The target is the Hpt domain protein of Geotalea uraniireducens.

Target sequence: MTDCCPSTILDQAALDNIRSLNNDAEPDVLGKVVCIYLRNSPQLLRSLSEAVAKCDAPVIEQAAHSLKSSSAMLGAMKLANLLTELEEVGHNHSDVNSCELVSAIEAEFIQVCKALKAELQAACSDVE

Starting nanobody, numbered sequentially along the chain: EVQLVESGGGLVQAGGSLRLSCVASGISISGNALAWYRQPPGNERDWVATIFGGLLLYADSVKGRFTVSRDNAKNTLYLQMNSLEPEDTATYYCWDYSNRIWGQGTLVTVSS

This is the structural model for those sequences.
């Protein structure tokens, strides 16, 4: 199931919506948003992983929701859907395969980050 | 249930100031991308400002006059509008990029 079409990692309509915000003062809005995502989202993912290990359902729900929101904004819909599943696990305490779900989220996050970096050819010094 | 509720609009004289609030419920605004848009009468919605993490972005027409900020403890996004001009007359909307949800809007009227 990891062989989904690579071109569907990011919804280009979502990226185009962000590009439409470009103006004279901010000519590369997408670039700025992507840099902030790449800088902040590993921290959210770490918080989520730690919360799963501790069975901290409120934190699981909150962290999954936040990362889902950022990912959906950038069009990473497969990642957002996986995070929705984990958000539901936190809400319901129905943890059957949370470690495998976190592993799937981490794998997809790597693909999302690669795709976002490909949208930017300029280095973001914060993300190397 | 996810909701965004704007408030603080009203009638103000040119040169005046107004502060808009957007209270979120059902989501945390921490880490979320949120924006202010405005819709002048009879026109399309125009982007005003976006906040994402520590990033603050402004449209050219409002830069230096408007300030967007966030209070995570109150789950509220703010727009401070100074030096208002009649061209700023519009219904102002809060937008959540992730859930694709608008608030109901708050009307700002700037009279000459």
């Amino acid at each position: 199931m990891t062989d989904c079409c690579p071109s569907t990692i990011l919804d280009q309509a979502a990226l185009d919506n962000i590009r439409s915000l470009n103006n004279d003062a901010e000519p590369d809005v997408l670039g700025k948003v992507v840099c902030i995502y790449l800088r902040n989202s590993p921290q959210l993912l770490r918080s989520l992983s730690e919360a799963v290990a501790k069975c901290d359902a409120p934190v699981i729900e909150q962290a999954a929701h936040s990362l889902k929101s950022s990912s959906a904004m950038l069009g990473a819909m497969k990642l957002a859907n996986l995070l929705t599943e984990l958000e539901e696990v936190g809400h319901n305490h129905s943890d059957v395969n949370s470690c495998e779900l976190v592993s799937a989220i981490e794998a997809e996050f790597i693909q999302v980050c690669k795709a976002l970096k490909a949208e930017l050819q300029a280095a973001c010094s914060d993300v190397e | 249930e996810v909701q965004l509720v704007e408030s603080g609009g009203g009638l103000v004289q040119a040169g005046g100031s107004l502060r808009l609030s957007c209270v979120a419920s059902g989501i945390s605004i921490s880490g979320n991308a949120l924006a202010w848009y405005r819709q002048p009468p009879g026109n399309e919605r125009d982007w005003v400002a976006t906040i994402f993490g520590g990033l603050l972005l402004y449209a050219d027409s409002v830069k230096g006059r408007f300030t967007v900020s966030r209070d995570n403890a109150k789950n509220t996004l703010y727009l401070q509008m100074n030096s208002l001009e009649p061209e700023d007359t519009a219904t102002y909307y809060c937008w959540d990029y992730s859930n694709r949800i608008w608030g109901q809007g708050t009307l700002v009227t700037v009279s000459s």

All structures are models, and computation rather than measurement decides whether a mutation strengthens, weakens or maintains binding.

The first variant, N32D in CDR1, scores far above the starting design. The binder's N32 only grazes target S69, whereas the aspartate forms hydrogen bonds with both H65 and S69, a turn apart on one target helix. A carboxylate is a strong acceptor for histidine and serine donors, which probably explains the gain. It outweighs the loss of contact between binder F52 and target Y37, and between binder L55 and target V33. This variant becomes the current lead.

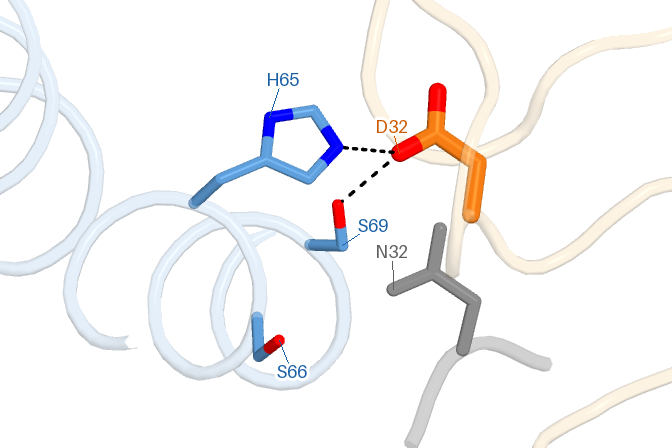
N32D beside target H65, S66 and S69, with the old side chain in gray, the new one in orange and target residues in blue. The close-ups each come from a single predicted structure, whose polar contacts are dashed; the text follows the consensus of the predictions, so the two can differ.

G53D, in CDR2, comes out ahead of the current lead in the prediction. The glycine makes no consistent contact with the target, while the aspartate reaches target N40 and forms a hydrogen bond. The likely benefit is a polar link from a previously unused position, next to the hydrophobic contacts of binder F52. The current lead now carries N32D/G53D.

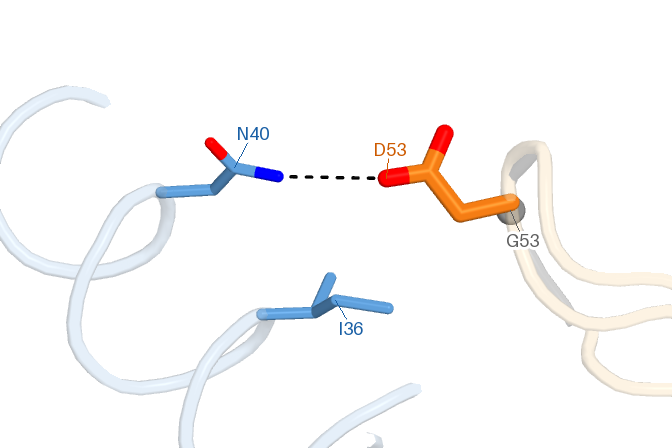
G53D with target I36 and N40.

S30D/L55F/S98G scores below the current lead and is not kept. In CDR1, position 30 trades a faint contact with target H65 for a backbone hydrogen bond to target Q62. In CDR2, F55 retains the leucine's contacts with target K32 and I36 and adds E26. In CDR3, the serine rests against target S69, but G98 only brushes S69 and A72. Removing that side chain may loosen the fit, although the effects of the three mutations cannot be separated. A hydrogen bond between binder framework residue Y37 and target N17 also disappears.

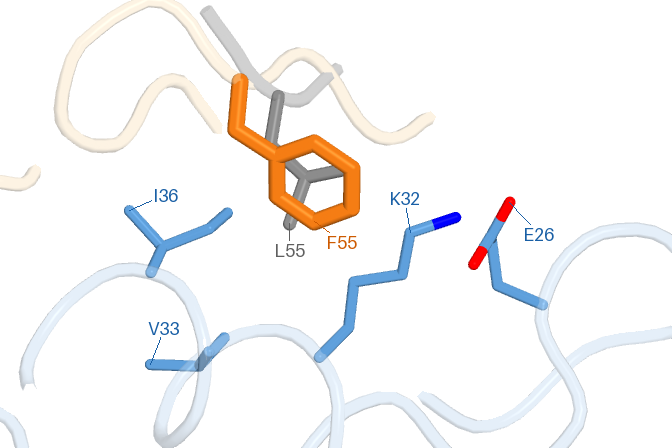
L55F with target E26, K32, V33 and I36.

With F52Y, the design falls far behind in the prediction. Both rings at this CDR2 position lie against target V33, I36, S70 and M73, and the added hydroxyl finds no hydrogen-bond partner on the target. Burying it in a largely nonpolar patch is a plausible cost. Elsewhere, binder Y37 loses its bond to target N17, binder L57 leaves target E26, and binder D60 loses its bond to the target's D24 backbone. Phenylalanine stays.

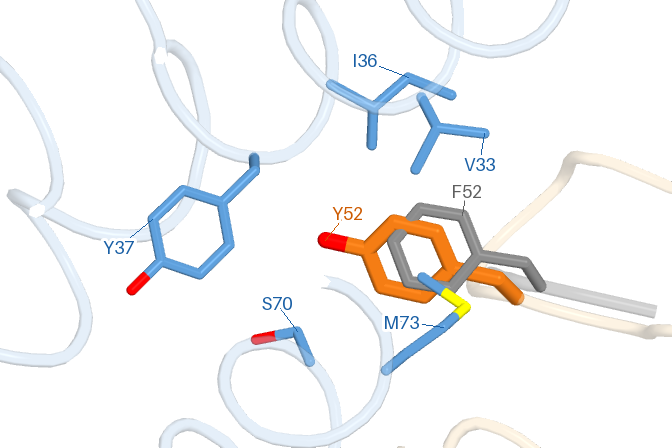
F52Y with target V33, I36, Y37, S70 and M73.

S98A scores level with the current lead, which is retained. Alanine sits against target S69 just as serine does, suggesting that a small side chain suffices in this pose and the hydroxyl adds little. The bond from binder Y37 to target N17 is again absent, so its loss need not carry a penalty.

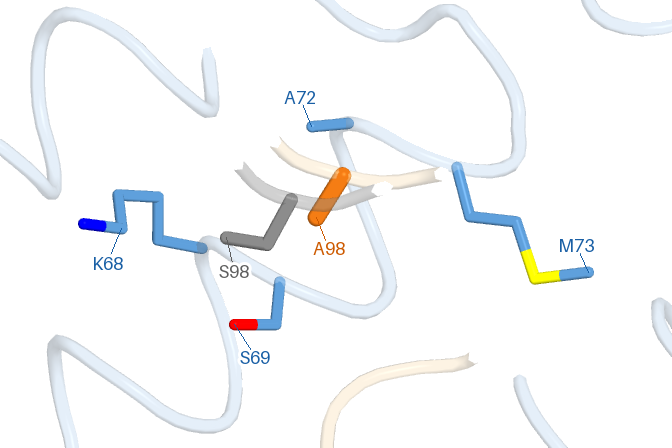
S98A with target K68, S69, A72 and M73.

Y97F, in CDR3, comes out behind. The tyrosine contacts target M73, and the phenylalanine keeps that contact while adding target L21. Binder Y37 loses its bond to target N17, but that also happens with the neutral S98A. The contacts therefore offer no clear explanation, and the mutation is not adopted here.

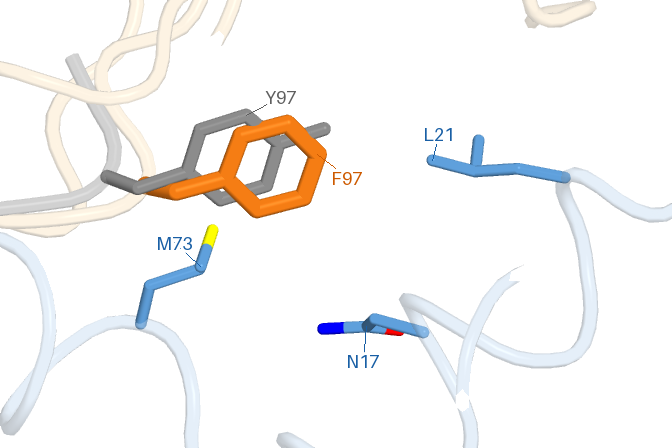
Y97F with target N17, L21 and M73.

The combination G31T/D32Y/Y58V scores below the current lead. Binder Y32 lies against target H65 and S69 and still forms a hydrogen bond with H65, but lacks the aspartate's bond to S69. Binder positions 31 and 58 remain marginal, near target S69 and N23 respectively. Binder L57 gains contact with target L21, while binder F52 loses target S70. Replacing the compact carboxylate with a bulky ring is a plausible cause, given the gain from N32D, but this variant does not isolate it.

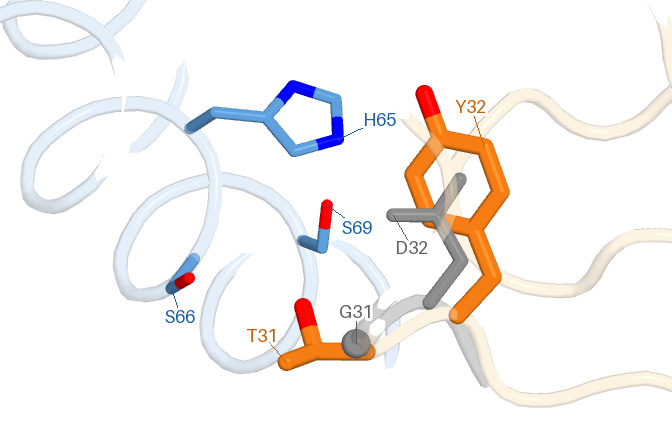
D32Y and G31T with target H65, S66 and S69.

N99D, in CDR3, also falls behind the current lead. The asparagine makes only fleeting contact with target K68. The aspartate forms a salt bridge with that lysine, but also comes close to the negatively charged target E87. Binder I27 gains contact with target H65, while binder D32, Y37 and D60 lose their hydrogen bonds to target S69, N17 and D24, respectively. In this pose, repulsion and lost bonds may outweigh the salt bridge.

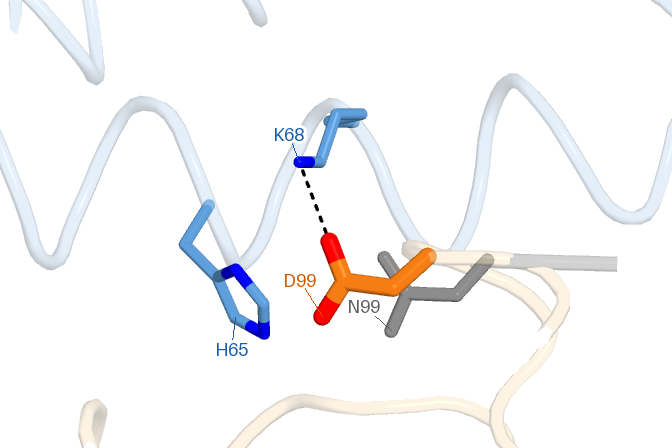
N99D with target H65 and K68.

S98R scores far below the current lead. The serine fits against target S69, whereas the arginine cannot be placed reliably, so no contacts can be assigned to it. Since alanine is tolerated, a reasonable inference is that a long, positively charged side chain is a poor fit so close to the target helix bearing K68.

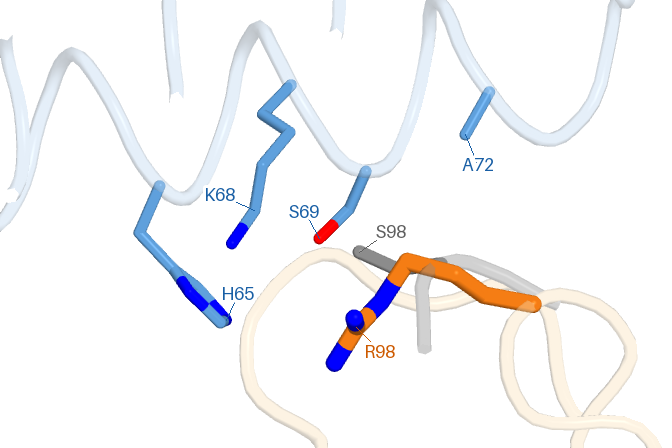
S98R with target H65, K68, S69 and A72.

For L57V, in CDR2, the prediction puts the variant behind. Leucine spans target E26 and V29, while the shorter valine reaches only V29. The reduced reach may account for the decline, and a new contact between binder D53 and target I36 does not make up for it. Leucine is retained.

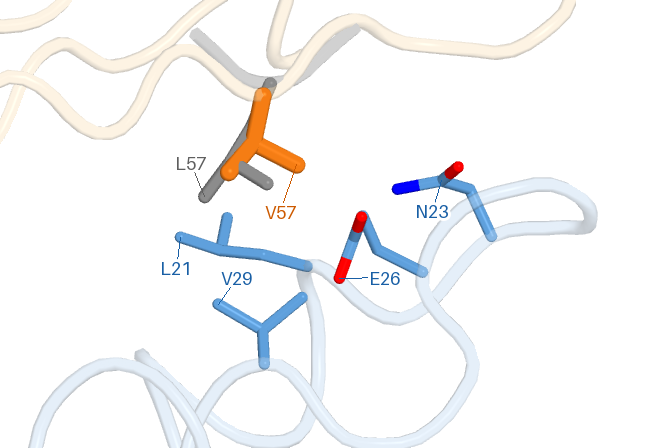
L57V with target L21, N23, E26 and V29.

S28Y, in CDR1, scores below the current lead. A slight contact with target H65 becomes a hydrogen bond, but this is made through the binder's backbone and does not use the new ring. The bond from binder Y37 to target N17 is lost. The tyrosine seems to add bulk without a useful side-chain interaction, though the contacts do not establish why it does worse.

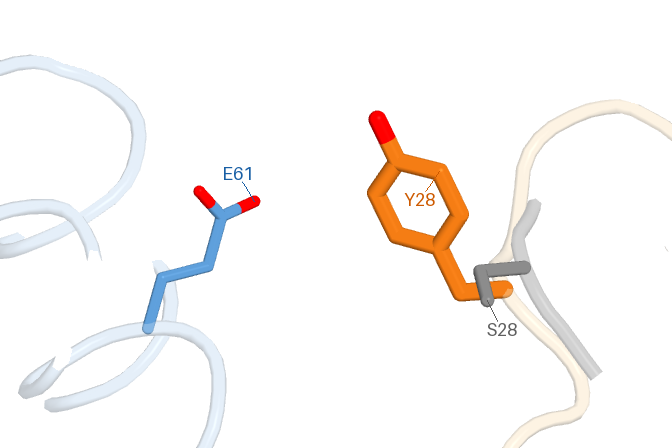
S28Y with target E61.

Y97F/S98A/R100G, all in CDR3, comes out far behind. Binder F97 and A98 preserve the contacts with target M73 and S69. Binder R100 forms a hydrogen bond with the backbone of target A72 and lies against target M77, and glycine does neither. Binder D32 also loses its bond to target S69, and binder L57 leaves target E26. As S98A alone is neutral and Y97F alone is less damaging than this, removing the arginine probably contributes, though the mutations may interact.

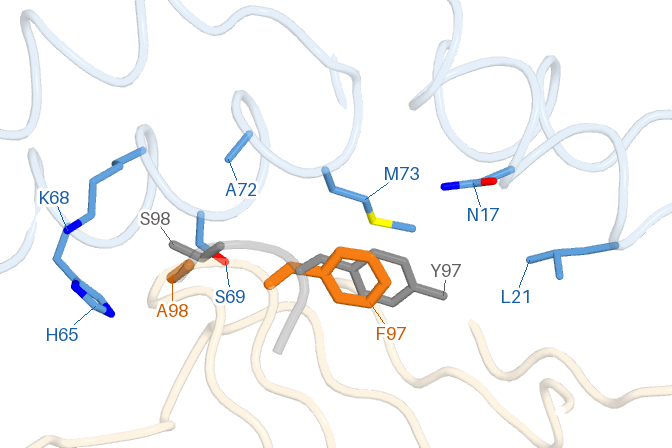
Y97F and S98A with target N17, L21, H65, K68, S69, A72 and M73.

R100K scores about the same as the current lead, which stays unchanged. Lysine keeps only a light touch on target A72 and M77, without the arginine's hydrogen bond. That bond thus appears dispensable when the side chain remains long and positively charged.

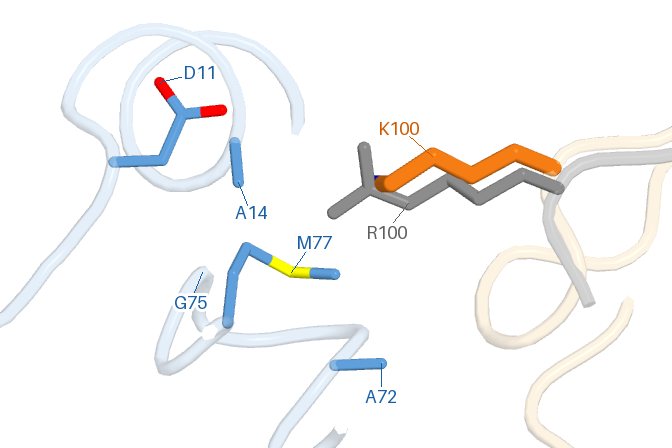
R100K with target D11, A14, A72, G75 and M77.

R100Q, at the same position, comes out behind. The neutral glutamine has no persistent contact with target A72, M77 or any other target residue. A new backbone hydrogen bond from binder S28 to target H65 does not compensate. The contrast with lysine suggests that charge or reach matters here.

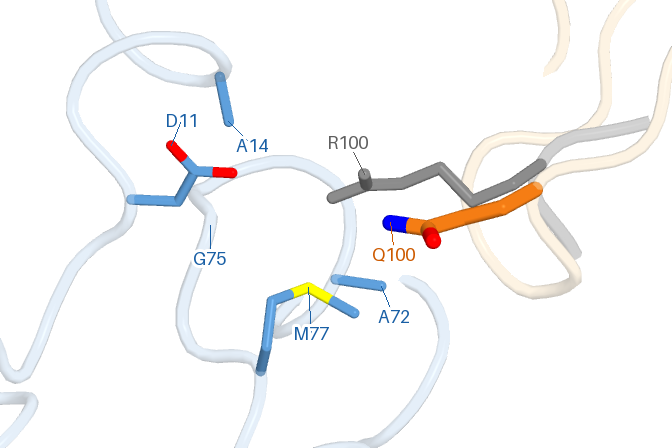
R100Q with target D11, A14, A72, G75 and M77.

R100Y likewise scores below the current lead. Tyrosine preserves the hydrogen bond to the target's A72 backbone but loses contact with target M77. Lysine holds level without that bond and tyrosine falls behind with it, so a flexible, positive side chain best explains the preference at this position. Arginine stays.

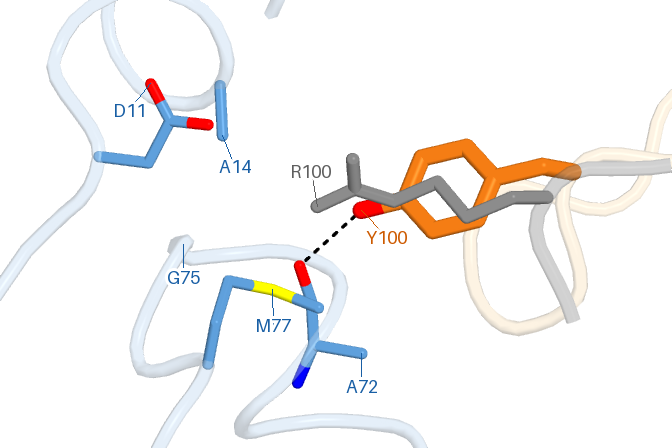
R100Y with target D11, A14, A72, G75 and M77.

G31N/Y97F/N99D comes out ahead in the prediction and becomes the current lead. The binder shifts on the target. Its position 31 moves from grazing target S69 to grazing L44 and S66, and its F97 contacts target S69 as well as M73. Binder D99 now lightly touches target H65 rather than K68, with neither the salt bridge nor the close approach to E87 seen for N99D alone. Binder I27 settles against target E61, Q62 and H65, while binder D32, Y37 and L57 lose their links to target S69, N17 and E26, respectively. Y97F and N99D each score lower alone, and G31N is not tested separately, so the gain belongs to the combination and may stem from the new pose.

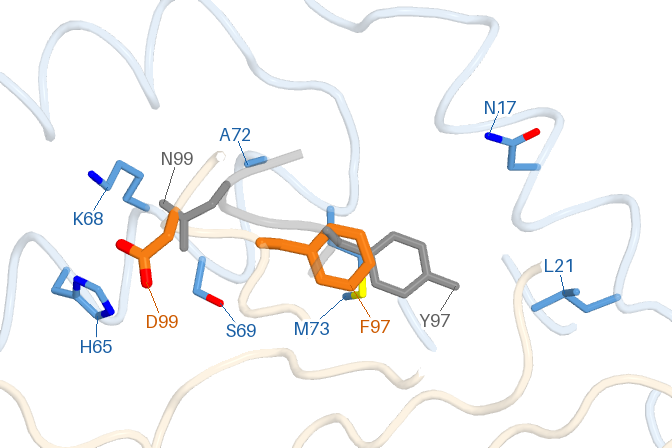
Y97F and N99D with target N17, L21, H65, K68, S69, A72 and M73.

The best design overall carries G31N/N32D/G53D/Y97F/N99D. It scores far above the starting nanobody, and its interface is modelled with confidence.

Final sequence: EVQLVESGGGLVQAGGSLRLSCVASGISISNDALAWYRQPPGNERDWVATIFDGLLLYADSVKGRFTVSRDNAKNTLYLQMNSLEPEDTATYYCWDFSDRIWGQGTLVTVSS

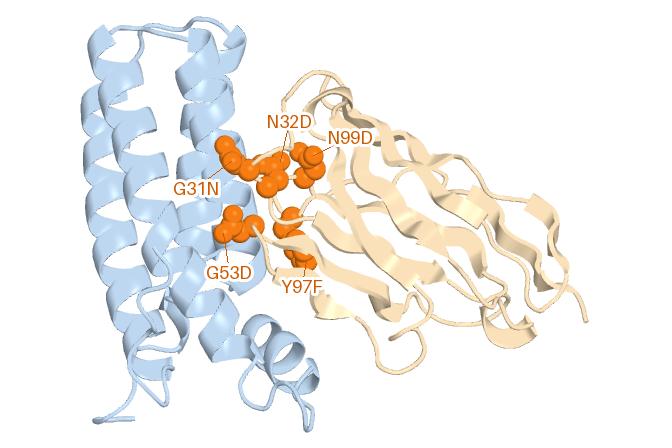
The whole final complex, with the target in pale blue, the binder in pale orange and side chains that differ from the start as orange spheres.

Against this target, the predictions favor a binder that engages both a polar helical face and an adjoining hydrophobic patch. The polar face, centered on target H65 and S69, suits small hydrogen-bonding side chains. In the final model, binder D32 bonds to target H65 and S66, binder D96 to H65 and S69, and binder S98 to H65 and K68. Binder I27 extends the contact to target E61 and Q62.

The hydrophobic patch suits a nonpolar ring at binder position 52, where phenylalanine meets target V33, I36, Y37, S70 and M73. Binder L55 and L57 cover the neighboring surface from target V29 to I36, binder W47 covers target L21, and binder A33 and F97 meet target M73. At the rim, an aspartate at binder position 53 pairs with target N40. Arginine or lysine is preferred at binder position 100, although this was tested only before the pose shifted.

The predictions disfavor a hydroxyl on the binder's ring at 52, arginine at 98, valine at 57, tyrosine at 28, and glutamine or tyrosine at 100. Y97F and N99D are favored only together with G31N, so a mutation is best judged within the sequence and pose that surround it.